# Tracing side-chain changes in a minibinder against a RelE/ParE family toxin

The target was a type II toxin-antitoxin system RelE/ParE family toxin from Actinomycetes.

Target sequence: MSYKFTLALSALAGMQGLPGDALSALAARVADLTEEPWDAELIRPDRRDLRQTTFGGYGVVHFVVDDEAEAITITKVLWAG

Starting binder sequence: MSKVERARRFGEENAGKNFGVEKAFVDRDGNVVLVVLAESEEAAREVLRKIGISPSDKDVRVFPAEPEAPPGRPWDWYIIVPKEPSR

Predicted starting complex, target first:
Amino acid sequence: MSYKFTLALSALAGMQGLPGDALSALAARVADLTEEPWDAELIRPDRRDLRQTTFGGYGVVHFVVDDEAEAITITKVLWAG
Amino acid sequence: MSKVERARRFGEENAGKNFGVEKAFVDRDGNVVLVVLAESEEAAREVLRKIGISPSDKDVRVFPAEPEAPPGRPWDWYIIVPKEPSR
Repeated sequence: MSYKFTLALSALAGMQGLPGDALSALAARVADLTEEPWDAELIRPDRRDLRQTTFGGYGVVHFVVDDEAEAITITKVLWAG
Repeated sequence: MSKVERARRFGEENAGKNFGVEKAFVDRDGNVVLVVLAESEEAAREVLRKIGISPSDKDVRVFPAEPEAPPGRPWDWYIIVPKEPSR
């Protein structure tokens, strides 16, 4: 099953200035998430739909899973590389 | 024991309990990720001493979960301890 994805404005803000390798790693991780949207860690124990995972060794991405819409929304992108 | 294995054990023992460590997990590449509540980068880096890692270790990444947060308030910080040092 392949979910669709959307980039929230907050995620687009975090993507500004990322090096090309970071953007490529982010794209690859998001592609994996569209196939397995629940294969990521909880951010808070009381919000099952609010998830985080790493990309490119130095990046963290936050997203929300919506099973009804079969979609994920990327809400935050952080890069420390 | 390696830095990454010490960090993994530290996170397992302390997440949700001690030292401001809210969450710990191992990512898909085997790196240890800690989320710690701290008032500054310096305070977050002091958690590394409890693991036996220098706060100035060049391979460890420490960064805020919200880059525009006001300083001097408790804030979530990511600490990433890589499985393999970059060289």

All structures and binding outcomes described here were computed predictions, not measurements.

## 1. F63L

Binder F63, on the third strand, packed against target V60, L78 and A80. With F63L applied, predicted binding was reduced, so the starting sequence remained the working design. Leucine kept target L78 and A80 and reached W79, but lost V60. The broader aromatic ring probably covered this nonpolar patch better.

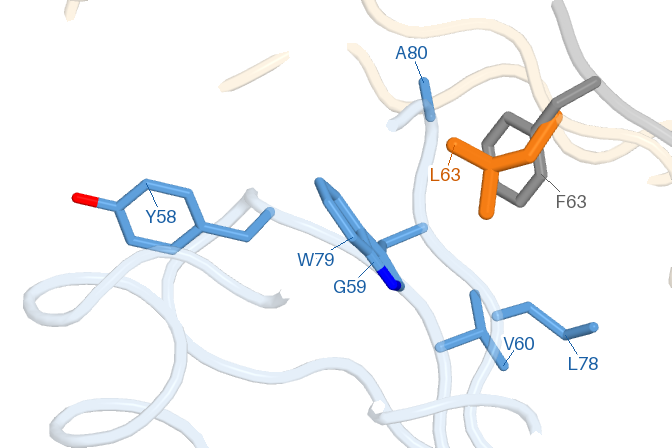
F63L beside target V60, L78, W79 and A80, with the old side chain gray, the new one orange and target residues blue. Dashes in these pictures mark polar contacts in a single prediction; the text counts only contacts that most of the models share.

## 2. R28H

Binder loop residue R28 formed a salt bridge with target D32 and lay against the like-charged R29. Introducing R28H left predicted affinity about unchanged, and the candidate was set aside. Histidine still touched target R29 and hydrogen-bonded to D39. That bond and reduced charge repulsion may have offset the lost bridge.

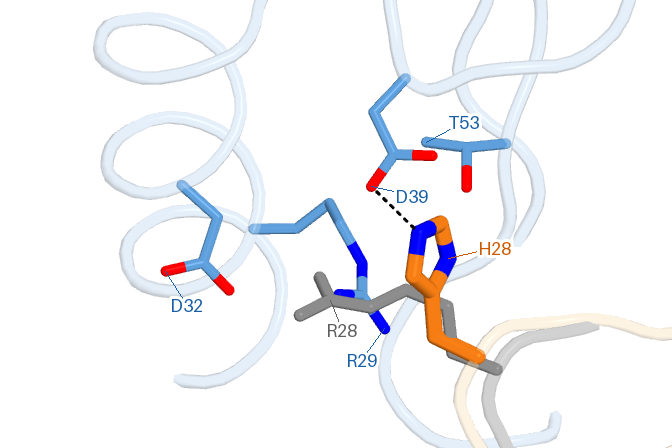
R28H with target R29, D32 and D39.

## 3. D27N and A65L

Binder D27, on the first strand, touched and hydrogen-bonded to target T54, while loop residue A65 made a backbone hydrogen bond to target K76. With both changes, the modelled complex seemed far more loosely bound. N27 kept its contacts, whereas L65 packed against target H62 and lost the backbone bond. Either that loss or the missing charge at 27 could have mattered.

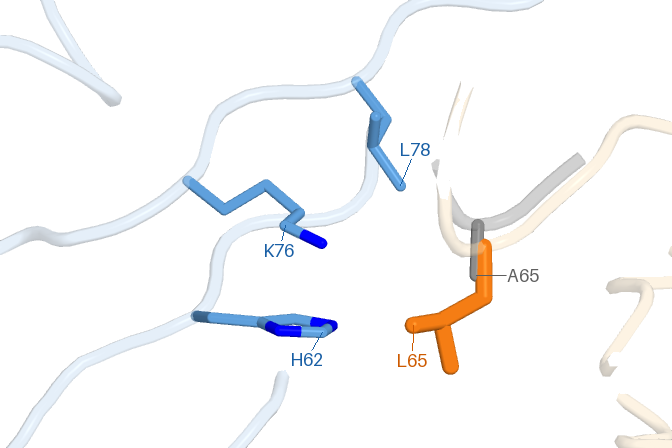
A65L with target H62, K76 and L78.

## 4. K23L and F63L

Binder K23, on the first strand, formed a salt bridge with target E41 and touched L42, while F63 covered the patch around target V60. The predicted consequence of K23L with F63L was weakened binding. L23 only grazed the target, and L63 again missed V60. Since F63L had been unfavorable alone, K23L was not necessarily responsible.

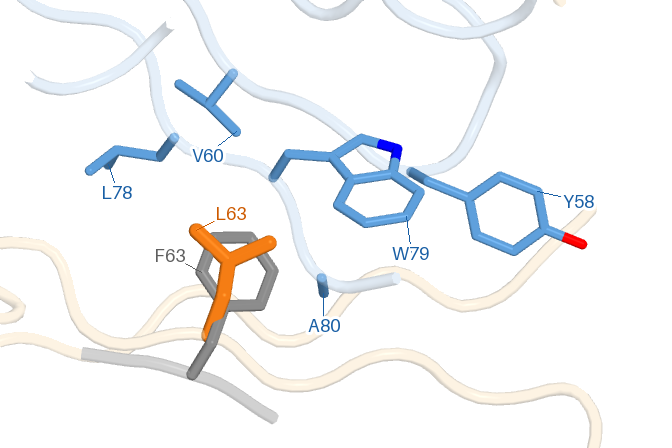
F63L with target V60, L78 and A80.

## 5. K23A and E66D

Binder K23 and loop residue E66 formed salt bridges with target E41 and K76, respectively. The K23A/E66D candidate was expected to bind about as tightly as the working design, which was retained. A23 made no stable contact, and D66 only brushed target K76. These bridges apparently added little, perhaps because water competes well for exposed charges.

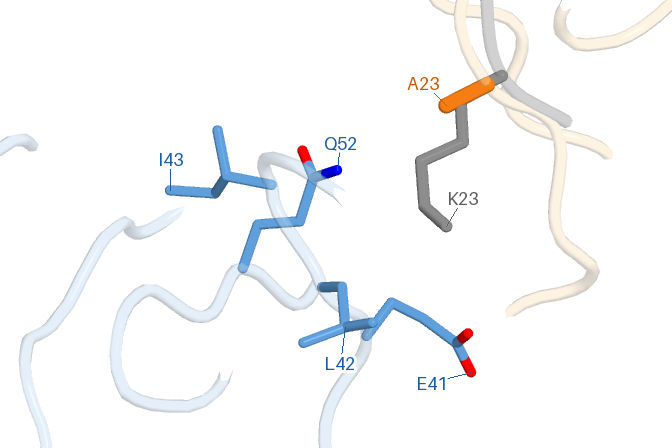
K23A with target E41, L42, I43 and Q52.

## 6. F25D and A65I

Binder F25, on the first strand, rested against target E41 and Q52, and the backbone of binder A65 bonded to target K76. With F25D and A65I applied, predicted binding was greatly reduced. The candidate had no reliable placement on the target, so its contacts could not be interpreted. An acid near target E41 or a branched residue constraining the binder loop might each have been disruptive.

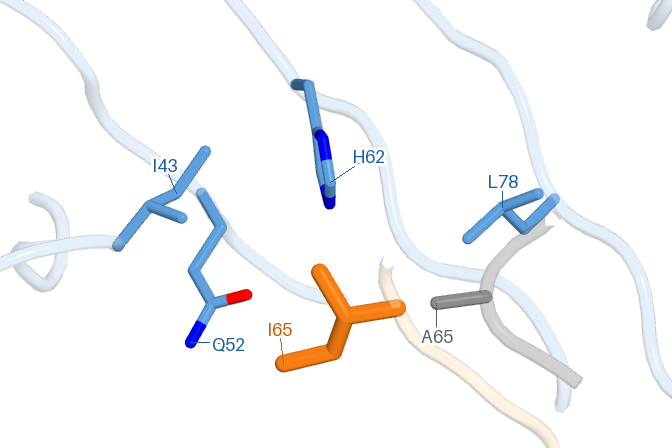
A65I with target I43, Q52, H62 and L78.

## 7. R28Y

Binder R28 lay against target R29 and paired with D32. Introducing R28Y decreased predicted affinity. Tyrosine packed against target R29 and T54 but, unlike histidine, gained no hydrogen bond to replace the salt bridge. This suggested that the position benefited from a polar link to a target acid.

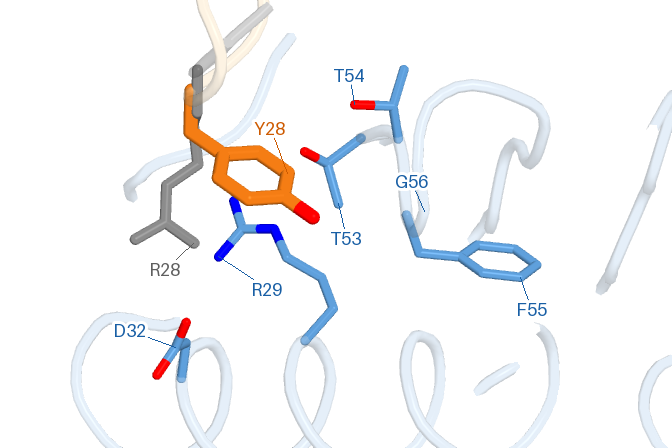
R28Y with target R29, D32 and T54.

## 8. D27T

Binder D27 hydrogen-bonded to target T54. With D27T, the modelled complex seemed much more loosely bound. Threonine still touched target T54 but lost the bond, and binder F25 lost contact with target Q52. Aspartate's carboxylate, a good hydrogen-bond acceptor, probably helped seat this strand.

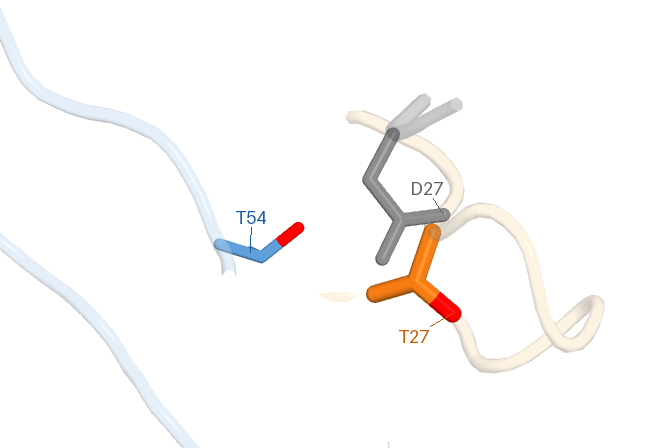
D27T beside target T54.

## 9. A65E and W75R

Binder A65 bonded through its backbone to target K76, while W75, on the binder's fourth strand, had no lasting target contact. The predicted consequence of A65E with W75R was strengthened binding, and this candidate became the working design. E65 kept the backbone bond and added packing against target H62, while R75 stayed clear of the target. Glutamate offered the more visible explanation, but neither change was tested alone.

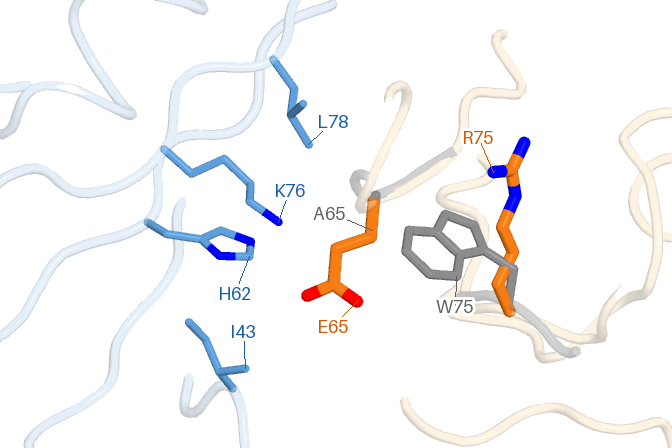
A65E and W75R with target I43, H62, K76 and L78.

## 10. F25M

Binder F25 packed against target E41 and Q52. The F25M candidate was expected to bind less tightly than the working design. Methionine touched the same residues, so the contacts did not explain the decline. A flexible chain may have fitted this surface less well than a flat ring.

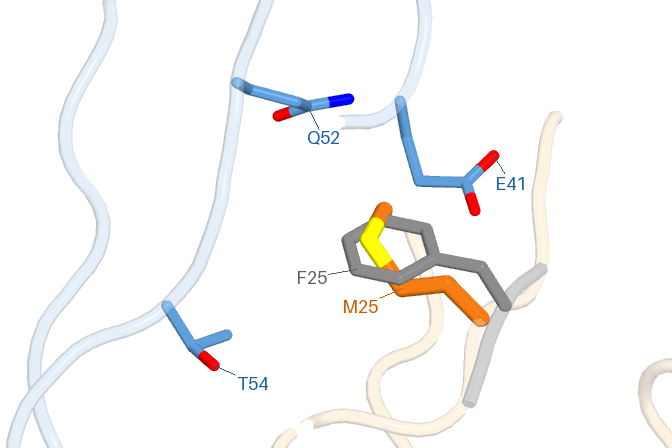
F25M with target E41, Q52 and T54.

## 11. Y78D

Binder Y78, on the fourth strand, hydrogen-bonded to target Q52 and H62 and packed against Q52, V60 and L78. With Y78D applied, predicted binding was reduced. Aspartate lost the hydrogen bonds and only skimmed target V60 and L78, while neighboring contacts shifted. It was probably too short for the polar partners and too charged for the nonpolar ones.

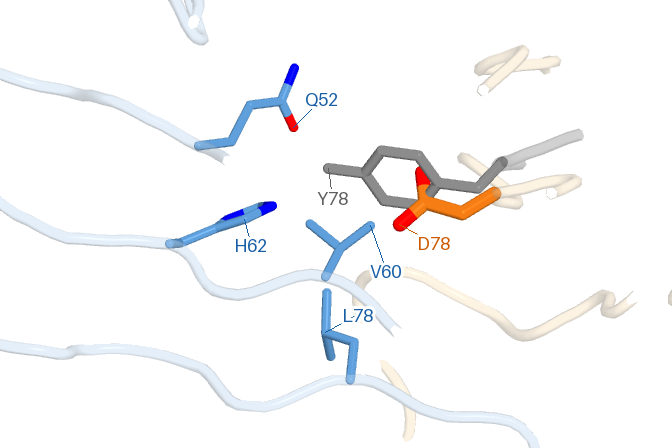
Binder change Y78D with target Q52, V60, H62 and L78.

## 12. P67V

Binder loop residue P67 packed against target L78. Introducing P67V sharply decreased predicted affinity. Valine made no persistent target contact. The R28H candidate had lost the same contact without an evident penalty, so proline's control of loop shape may have mattered more than its packing.

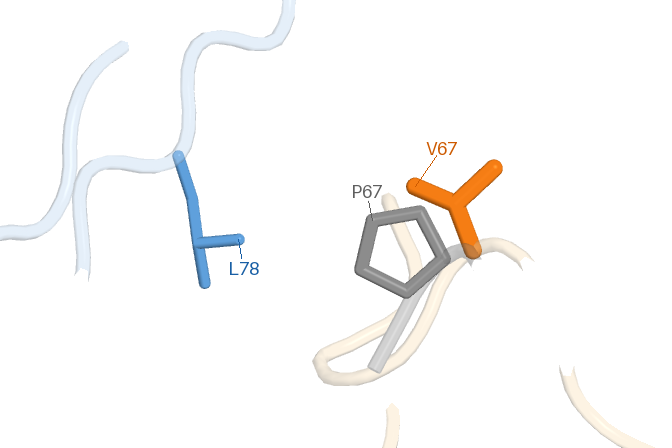
P67V near target L78.

## 13. E66S and I80V

In the working design, binder E66 only grazed target K76, and binder I80, on the fourth strand, packed against target Y58. With E66S and I80V, the modelled complex seemed more loosely bound. S66 lost contact, and V80 touched target G57 instead. Binder R61 lost packing against target A80, while binder R28 exchanged target D32 for E36 and D39. The interface appeared to have shifted, though neither change could be singled out.

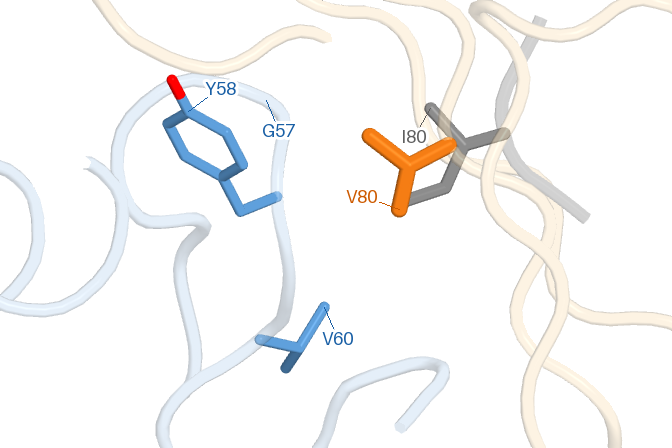
I80V with target G57, Y58 and V60.

## 14. F25W

Binder F25 lay against target E41 and Q52. The predicted consequence of F25W was strengthened binding, and the change joined the working design. Tryptophan kept the same partners. Elsewhere, binder E65 gained a salt bridge with target K76, and binder R61 lost its hydrogen bond to target Y58. A larger flat ring plausibly covered the site better, consistent with methionine's poorer showing.

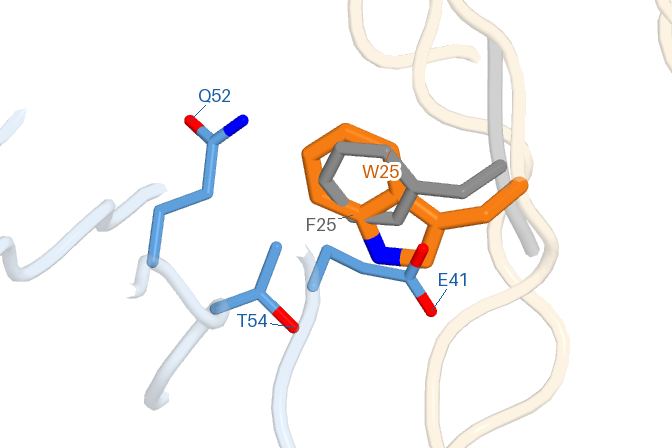
F25W with target E41, Q52 and T54.

## 15. E65D and Y78L

Binder E65 touched target H62 and held K76 through a backbone bond and a salt bridge. Binder Y78 spanned target Q52, V60, H62 and L78. The E65D/Y78L candidate was expected to bind far less tightly than the working design. D65 kept the backbone bond and hydrogen-bonded to target H62 but lost the bridge, while the new leucine touched only target V60. Losing tyrosine's hydrogen bonds and reach probably contributed, although the changes were not separated.

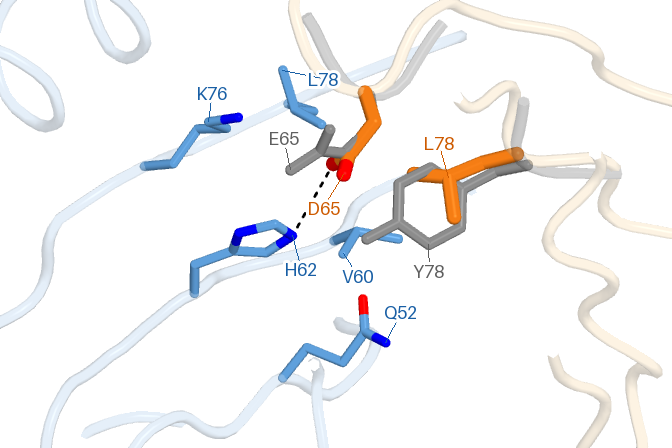
Y78L and E65D with target Q52, V60, H62, K76 and L78.

## 16. S86N

Binder S86, in the C-terminal tail, had no stable target contact. With S86N applied, predicted binding was roughly maintained, and the change was not kept. Asparagine only brushed target Y58, probably too lightly to matter. Binder E65 lost its salt bridge, suggesting that this pairing was dispensable.

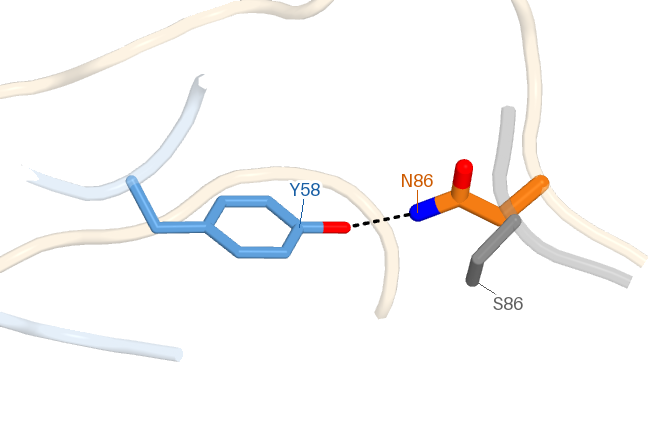
S86N near target Y58.

## 17. I80V

Binder I80 packed against target Y58. Introducing I80V left predicted affinity about unchanged, and the working design was retained. Valine touched target G57 instead, apparently an even trade. This pointed toward E66S, or the combination, as the problem in candidate 13, although that candidate lacked F25W.

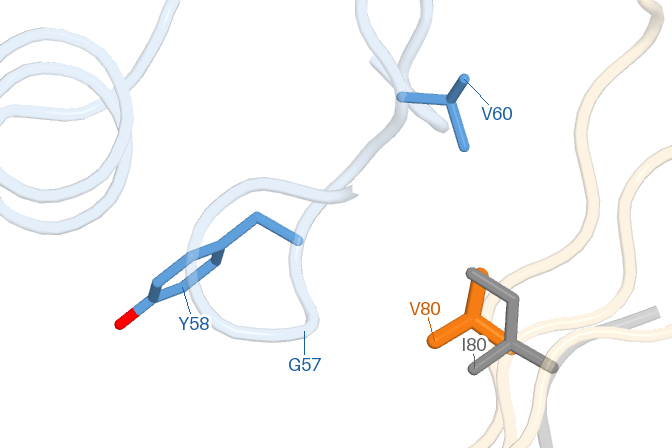
I80V with target G57, Y58 and V60.

## The final design and what the predictions favor

The best design was candidate 14, carrying F25W, A65E and W75R. It had a confidently modelled interface and was predicted to bind far better than the start.

Final binder sequence: MSKVERARRFGEENAGKNFGVEKAWVDRDGNVVLVVLAESEEAAREVLRKIGISPSDKDVRVFPEEPEAPPGRPRDWYIIVPKEPSR

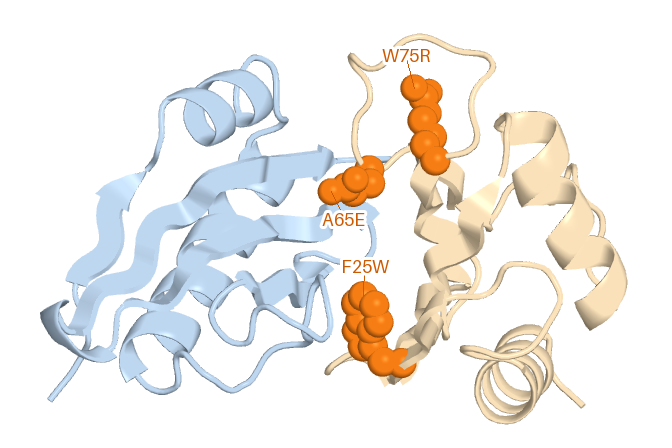
The final complex, with the target pale blue, the binder pale orange and side chains that differ from the start as orange spheres.

The predictions favored aromatic binder residues over the target's strands and adjoining loops: tryptophan at 25 against target E41 and Q52, phenylalanine at 63 over V60, L78 and A80, and tyrosine at 78, combining packing with hydrogen bonds to Q52 and H62. Every candidate with a non-aromatic residue at these positions fared worse.

Around that core, the predictions favored aspartate at binder position 27 for target T54, proline at 67, and arginine or histidine at 28 to reach a target acid. Glutamate at 65, beside target H62 and K76, was favored in combination with R75. Binder R61 also packed against target Y58 and A80 but was never varied. Binder positions 23, 80 and 86 seemed more tolerant, as did shortening the acid at 66.

The clearest changes to avoid were D27T and P67V, each predicted to weaken binding greatly on its own. Leucine, isoleucine and aspartate at 65 and serine at 66 also warranted caution, though each appeared only alongside another change.